# Substitutions in a minibinder against HypA

The target is the bacterial hydrogenase maturation factor HypA.

Target sequence: MHELSISQSIAKTVLEKASEQEAKNILSVEIEIGELTFLNPEQVEFWLEEIFKKTPAKDAKIQIRRIHPQMKCQDCKWQGKINAKDDPLYHTYFFNPHCPQCGSSSLDIKKGRECLVRRIKMSR

Starting binder sequence: NNEEIEIEFKGDIIIVSISEESLRNLSPDDIRRFLKKLLEFQKSGAKLLIVRIEDLSGRVYEFAARITEARELIKRVDKVIKELLSQ

Backbone model:
């Protein structure tokens, strides 16, 4: 279960910070999930709530921000967002969008693959 | 809660934010210890530490240093905290 494994990793990061700082409570956690991870944010939030039970994060407000793909063309220096969901290969390993300015297939992904803890608010 | 400390991870930058309201319910030693533990346990990748303190009027004091020089930043932060709490 991909969402559970990722949620366990996120929770480990959060709870390790609480332990290192001897926090009494985790008040909120902000998480960034890129759309190109293909994770379901609602499932990640569900698992985080379950994992956080009986921990200092049991009452934490969980905020998940979806990050839209952002690309940079290596050939013409175009940068921008691509509407990846219109591509039939969007959910596959073969997703390979083309630059809307020059048609190049040499796009560098700048955003959209994140799965990280952005902010932790804790109380001592 | 009036003992709140916020950590933001922004690429190579770690940002710690504290309000004066929280500082008045914590000791200056608590903030120094927090920052020292953060530096001890931070994993590779972070190069810059920023500490932000918001006073009761909403004014923001910002301190920045390379992680390798963060001990001096902690001393400067401690001095400002003591000045704010003496008011």
């Amino acid at each position: 279960m991909h969402e559970l494994s990722i949620s366990q990793s996120i929770a480990k990061t959060v709870l390790e910070k609480a332990s290192e700082q001897e926090a009494k409570n985790i008040l909120s956690v902000e998480i960034e999930i890129g759309e190109l991870t293909f994770l379901n944010p609602e499932q990640v939030e569900f698992w985080l709530e379950e994992i956080f039970k009986k921990t200092p994060a049991k009452d934490a407000k969980i905020q998940i921000r979806r990050i839209h793909p952002q690309m940079k063309c290596q050939d013409c220096k175009w940068q921008g967002k691509i509407n990846a969901k219109d591509d039939p290969l969007y959910h596959t390993y073969f997703f390979n969008p083309h630059c809307p300015q020059c048609g190049s297939s040499s796009l560098d992904i700048k955003k959209g693959r994140e799965c990280l803890v952005r902010r932790i608010k804790m109380s001592r | 809660n009036n003992e709140e400390i916020e950590i933001e991870f922004k690429g190579d930058i770690i940002i710690v934010s504290i309000s004066e309201e929280s500082l008045r319910n914590l000791s200056p030693d608590d903030i120094r210890r927090f920052l020292k533990k953060l530096l001890e346990f931070q994993k590779s990748g972070a190069k810059l530490l920023i500490v932000r303190i918001e006073d009761l009027s909403g004014r923001v004091y910002e301190f920045a240093a390379r992680i390798t020089e963060a001990r001096e930043l902690i001393k400067r932060v401690d001095k400002v905290i003591k000045e704010l709490l003496s008011q």

Every structure and binding effect described here is computed rather than measured.

## Phe41 to Met

Phe41, in the binder's second helix, rests against target Glu20. Is Phe41 to Met an improvement or a regression over the starting design, our first parent?

A predicted regression. Met41 only grazes target Gln21, and binder Phe34 loses its hold on target Gln21 and Met122, although binder Glu3, Ile5 and Glu6 gain contacts. The aromatic ring may help seat the helix.

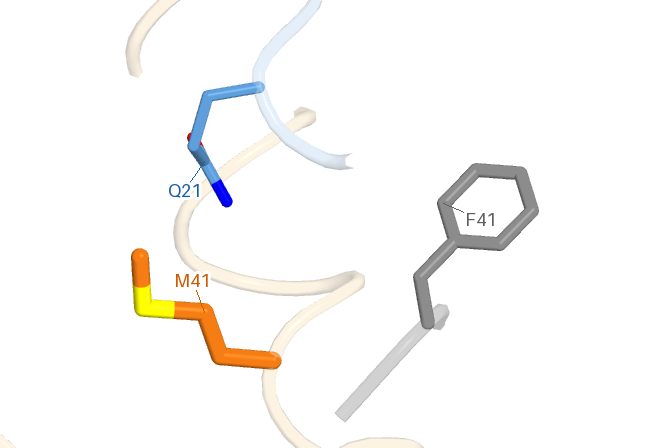
Phe41 to Met near target Gln21, with the parent laid onto the new pose; the old side chain is gray, the new one orange and the target blue. Only one of the repeated predictions is pictured each time, with dashes for its possible hydrogen bonds; the discussion ignores those that don't recur across predictions.

## Glu3 to Met and Phe34 to Val

Binder Glu3, in a loop, shares a backbone hydrogen bond with target Arg124, while Phe34, in the second helix, lies against target Gln21 and Met122. Does changing them to Met and Val help or harm binding?

It harms predicted binding. The mutant cannot be placed reliably on the target. Valine may be too short to replace the ring, but either substitution could be responsible.

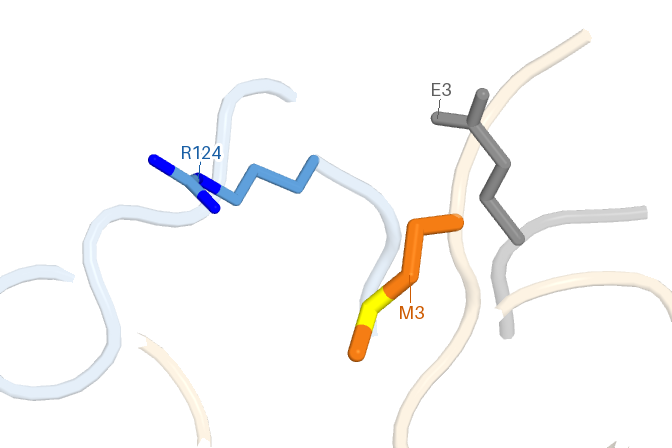
Glu3 to Met beside target Arg124.

## Phe9 to Val and Lys10 to Asp

On the binder's first strand, Phe9 nestles against target Lys17 and Ile120 and pairs its backbone with Arg118, which binder Lys10 just brushes. Do Val and Asp in their places weaken binding?

Yes, greatly, according to the prediction, and no dependable bound arrangement emerges. Losing the ring's hydrophobic surface is a plausible cause, though Asp10 may contribute.

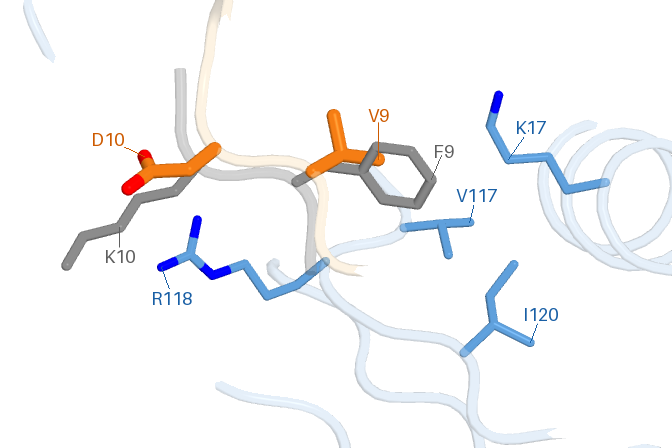
Phe9 to Val and Lys10 to Asp, with target Lys17, Val117, Arg118 and Ile120.

## Glu8 to Phe and Phe9 to Val

Binder Glu8 lies along target Arg118 and forms a salt bridge with Arg119, next to Phe9's contact with target Lys17 and Ile120. Is a mutant with Phe8 and Val9 better or worse than the parent?

Far worse, as modelled, with its position on the target unresolved. Neighboring side chains on a strand point opposite ways, so a ring at position 8 probably cannot stand in for one at 9. It also removes a complementary charge.

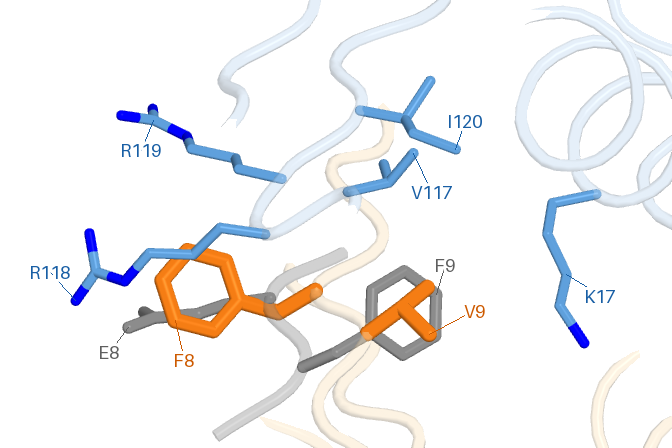
Glu8 to Phe and Phe9 to Val, with target Lys17, Arg118, Arg119 and Ile120.

## Ile7 to Gln

Binder Ile7, on the same strand, pairs its backbone with target Ile120. Does Gln here help or harm?

It does great harm to predicted binding and leaves no trustworthy pose. Glutamine can make the same backbone bonds, so the side chain seems to matter: isoleucine is hydrophobic, and its branched shape favors a strand.

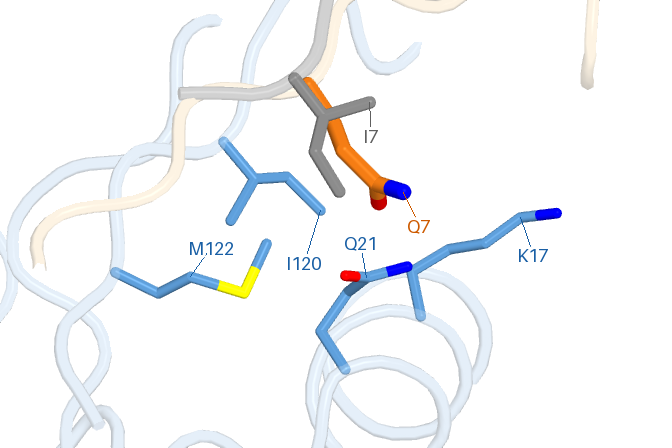
Ile7 to Gln among target Lys17, Gln21, Ile120 and Met122.

## Glu8 to Asp and Leu38 to Lys

Binder Glu8 pairs its charge with target Arg119, and Leu38, in the second helix, lightly touches target Gln21. Does binding weaken with Asp8 and Lys38?

Yes, it is expected to weaken sharply, and the docking is too uncertain to read. Aspartate has a shorter reach, and lysine may disturb hydrophobic packing around the helix, but their effects cannot be separated.

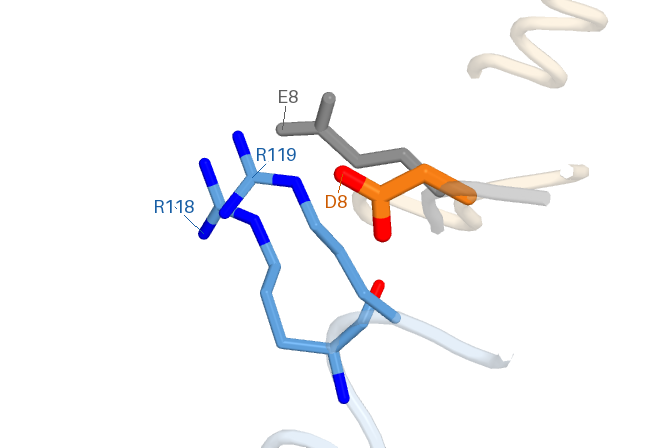
Glu8 to Asp near target Arg118 and Arg119, with the mutant laid onto the parent's pose.

## Phe9 to Asp and Phe34 to Met

Binder Phe9 leans on target Lys17 and Ile120, and binder Phe34 on target Gln21 and Met122. Is trading these rings for Asp and Met an improvement or a regression?

A large computed regression, with no reliable placement. A carboxylate probably suits the neighborhood of target Ile120 poorly, even with Lys17 close by. The share due to Met34 is unknown.

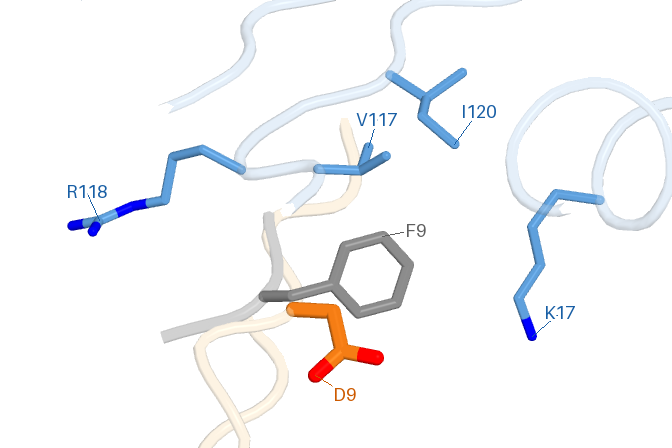
Phe9 to Asp, laid onto the parent's pose, with target Lys17, Val117, Arg118 and Ile120.

## Phe9 to Gly

Glycine removes the side chain that binder Phe9 sets against target Lys17 and Ile120. Does this substitution alone help or harm?

It severely harms predicted binding, and the mutant finds no convincing seat. Here the effect belongs to position 9. Lost hydrophobic contact is the likely reason, perhaps compounded by a more flexible strand.

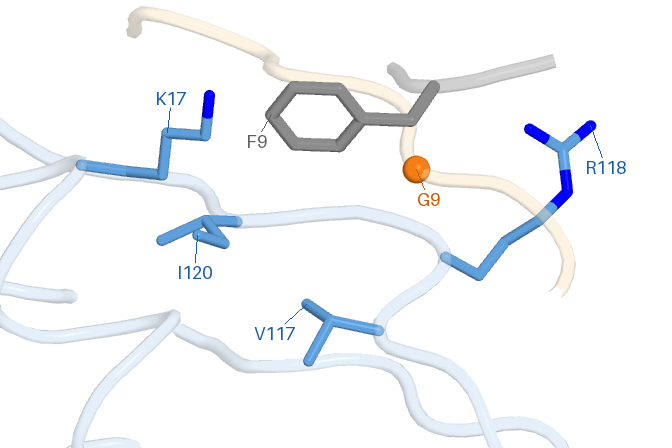
Phe9 to Gly, with target Lys17, Val117, Arg118 and Ile120.

## Arg33 to Trp and Phe41 to Lys

In the binder's second helix, Arg33 sits near the similarly charged target Arg124, and Phe41 meets target Glu20. Do Trp33 and Lys41 weaken binding?

Yes, in the prediction they do. Trp33 makes no lasting contact, Lys41 still lies against Glu20, and binder Lys37 loses its salt bridge to target Glu22. Any relief from repulsion seems outweighed, possibly by the loss of that bridge or of the ring at 41.

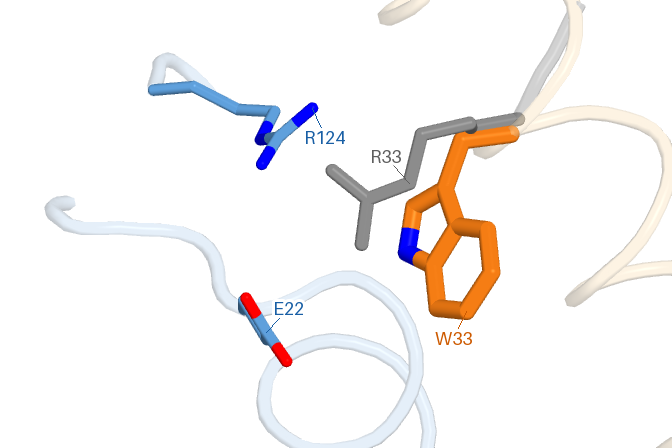
Arg33 to Trp, with target Glu22 and Arg124.

## Glu3 to Val and Glu40 to Tyr

Binder Glu3 holds target Arg124 through the backbone, while Glu40, in the second helix, has no consistent partner. Is the mutant with Val3 and Tyr40 a step forward or back?

A predicted step forward, and it becomes the parent. Val3 keeps the backbone bond and also nestles against Arg124, while Tyr40 rests on target Glu20. Binder Glu6 gains a salt bridge to target Arg119 and Ile7 reaches target Met122, although binder Phe34 loses its contacts. Added packing and less negative charge near Glu20 may both help, but neither substitution is tested alone.

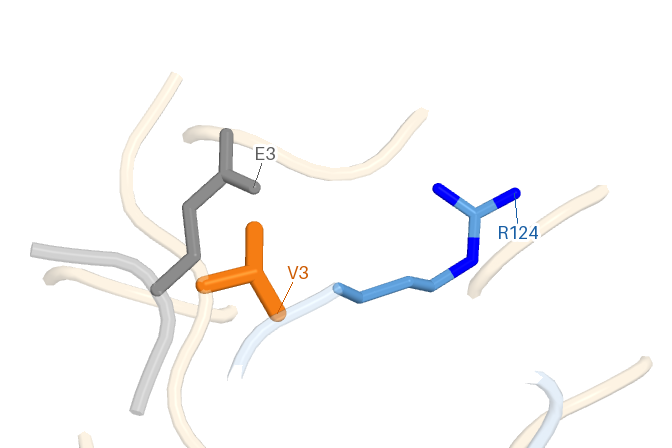
Glu3 to Val beside target Arg124.

## Glu6 to Asp and Glu8 to Gln

Glu6 and Glu8, on the binder's first strand, both form salt bridges with target Arg119. Does changing them to Asp and Gln help or harm?

It harms modelled binding. Asp6 keeps its bridge, whereas neutral Gln8 touches Arg119 without one, and binder Lys10 now lies against the positive target Arg118. Poorer charge matching is the likely explanation.

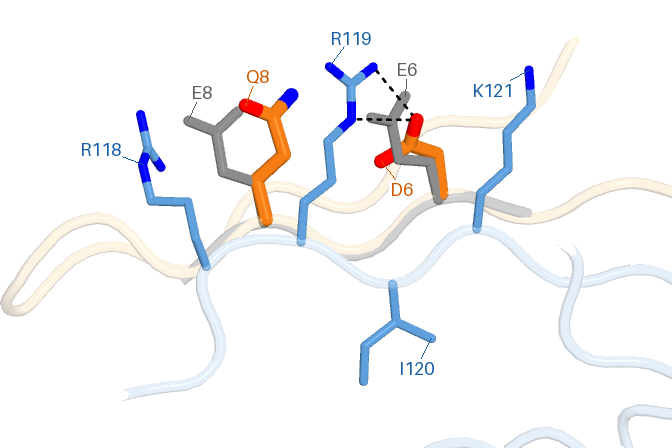
Glu6 to Asp and Glu8 to Gln, with target Arg118, Arg119, Ile120 and Lys121.

## Phe9 to Val and Lys10 to Pro

In this parent, Phe9 contacts target Lys17, Val117 and Ile120 and hydrogen bonds to Arg118, which binder Lys10 skims. Do Val9 and Pro10 weaken binding?

Yes, the predicted loss is large, and no clear pose remains. Beyond the missing ring, proline may distort the end of the strand.

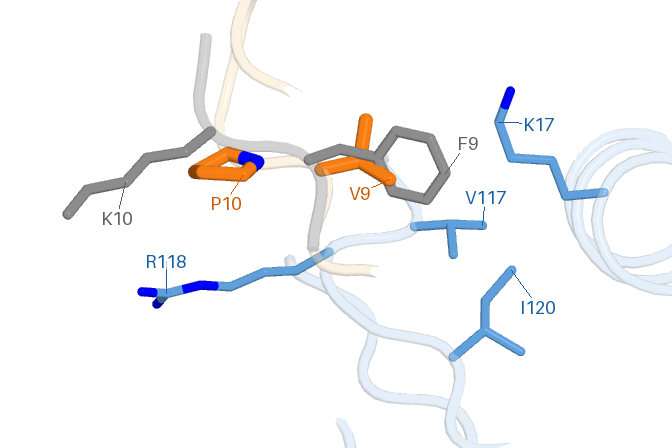
Phe9 to Val and Lys10 to Pro, with target Lys17, Val117, Arg118 and Ile120.

## Arg59 to Lys and Val80 to Phe

Neither Arg59, on the binder's fourth strand, nor Val80, in its third helix, keeps contact with the target. Is a mutant with Lys59 and Phe80 an improvement or a regression?

A computed improvement, so both substitutions pass into the new parent. The new residues do not engage the target either, and the contacts do not explain the gain.

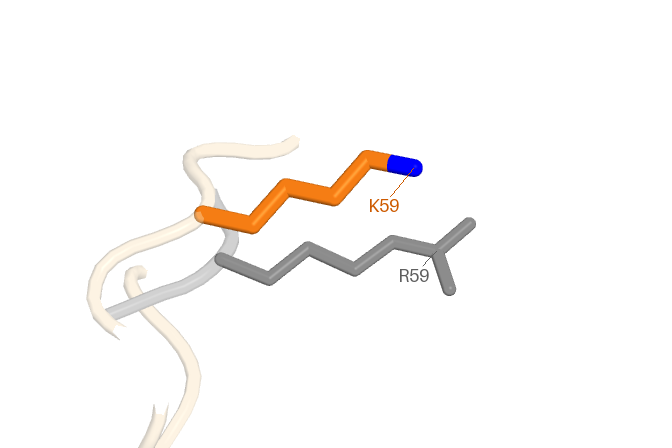
Arg59 to Lys, with no target residue near enough to draw.

## Leu26 to Met

Leu26 lies in a binder loop and has no regular partner on the target. Does Met help or harm?

Neither, really: predicted binding is about the same, and the parent keeps Leu26. Met26 only just reaches target Arg124, apparently too lightly to matter.

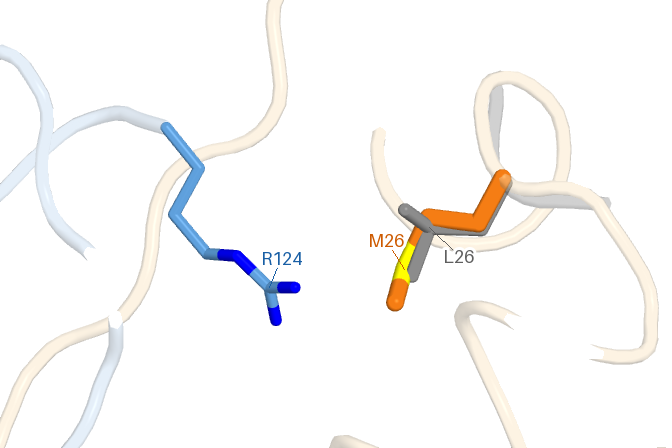
Leu26 to Met near target Arg124.

## Glu4 to Leu and Phe9 to Asp

On the binder's first strand, Glu4 touches target Leu27 and forms a salt bridge with Lys121, while Phe9 meets target Lys17, Val117 and Ile120. Do Leu4 and Asp9 weaken binding?

Yes, by a wide computed margin, and the bound geometry is uncertain. Leucine cannot make the salt bridge, and aspartate brings charge to a largely hydrophobic spot, so both may contribute.

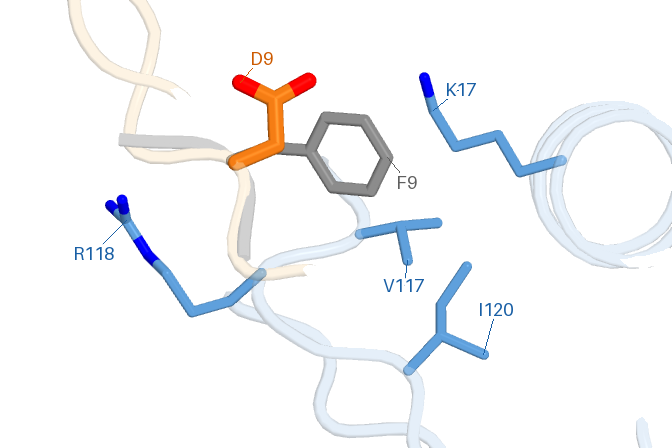
Phe9 to Asp, with target Lys17, Val117, Arg118 and Ile120.

## Lys37 to Asn

Lys37, in the binder's second helix, lies against target Gln21 and forms a salt bridge with Glu22, but is also near the positive Arg124. Is Asn better or worse?

Better, as predicted, and this mutant becomes the parent. Asn37 hydrogen bonds to the backbone of target Glu20 and to Glu22, and makes a backbone hydrogen bond with Gln21. Binder Phe41 also settles against Gln21. This network, with less repulsion from Arg124, seems worth more than the salt bridge.

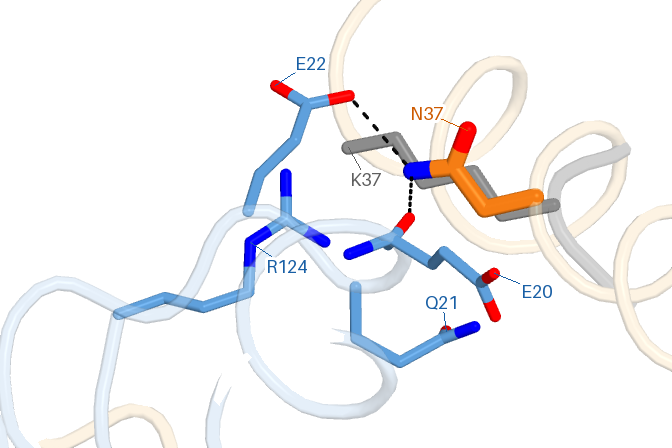
Lys37 to Asn, with target Glu20, Gln21, Glu22 and Arg124.

## Val3 to Gln and Ile7 to Ser

Binder Val3 bonds to and rests on target Arg124, while binder Ile7 pairs with target Ile120 and touches Met122. Do Gln3 and Ser7 help or harm?

They harm predicted binding, and the binder sits differently. Gln3 has no stable contact, while Ser7 hydrogen bonds to target Gln21 and pairs its backbone with Met122 instead of Ile120. The hydrophobic side chains may help keep the strand in register.

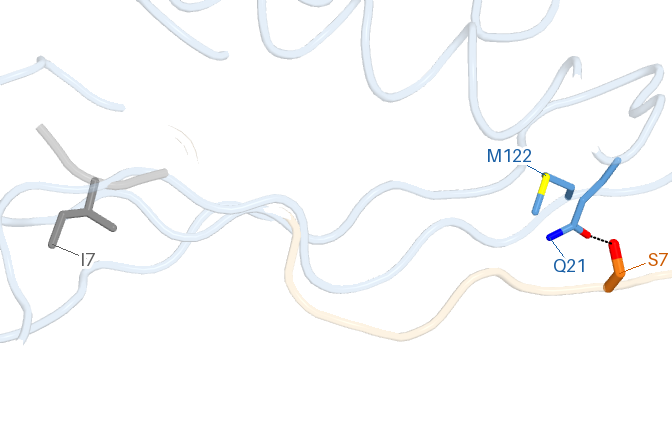
Ile7 to Ser near target Gln21 and Met122, with the parent laid onto the new pose.

## Ile7 to Gln and Asn37 to His

Binder Ile7 engages target Ile120 and Met122, and binder Asn37 bonds with target Glu20, Gln21 and Glu22. Do Gln7 and His37 weaken binding?

Yes, modelled binding is far weaker. Gln7 retains isoleucine's contacts. His37 keeps the bond to Glu20 but merely lies against Gln21 and Glu22, and binder Phe41 leaves Gln21. The thinner network may matter, as may a polar group beside Met122, since Gln7 alone is predicted to be very costly in the starting design.

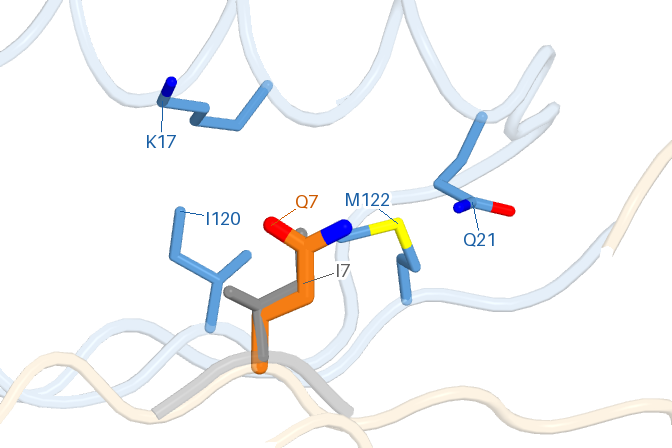
Ile7 to Gln, with target Lys17, Gln21, Ile120 and Met122.

## The final design

The best design carries Glu3 to Val, Lys37 to Asn, Glu40 to Tyr, Arg59 to Lys and Val80 to Phe. It is predicted to bind far better than the start, and its interface is modelled with confidence.

Final binder sequence: NNVEIEIEFKGDIIIVSISEESLRNLSPDDIRRFLKNLLYFQKSGAKLLIVRIEDLSGKVYEFAARITEARELIKRVDKFIKELLSQ

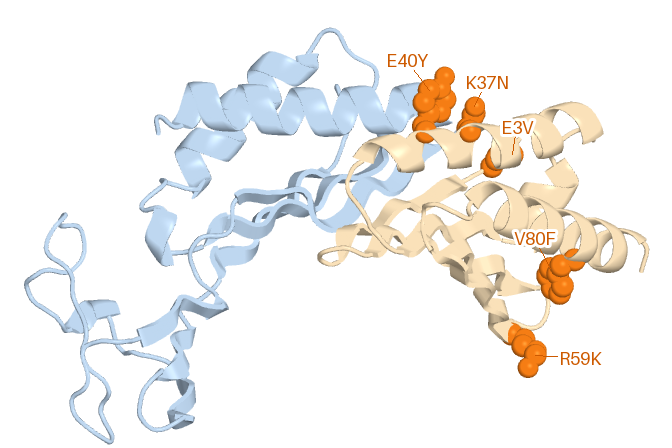
The final complex, with the target pale blue, the binder pale orange and the side chains that differ from the start as orange spheres.

## What HypA wants from a binder

The predictions favor a binder whose residues 3, 5, 7 and 9 pair backbones with target Arg124, Met122, Ile120 and Arg118 and carry hydrophobic side chains. The evidence is strongest for Ile7 and Phe9. Val3 is tested only alongside other substitutions, and Ile5 is never varied. Between them, acids suit the target's positive charges, with binder Glu4 facing Lys121, and Glu6 and Glu8 facing Arg119.

On the binder's second helix, the predictions favor a compact, neutral Asn37 that hydrogen bonds along target Glu20 to Glu22, with aromatic Tyr40 and Phe41 against target Glu20 and Gln21. Binder Lys59 and Phe80 are favored as a pair, for reasons the interface does not reveal.

The same predictions argue against small or acidic residues at binder position 9, polar ones at 7, and giving up the ring at 41. Replacing Glu8 also looks unfavorable, though that evidence comes only from combined substitutions.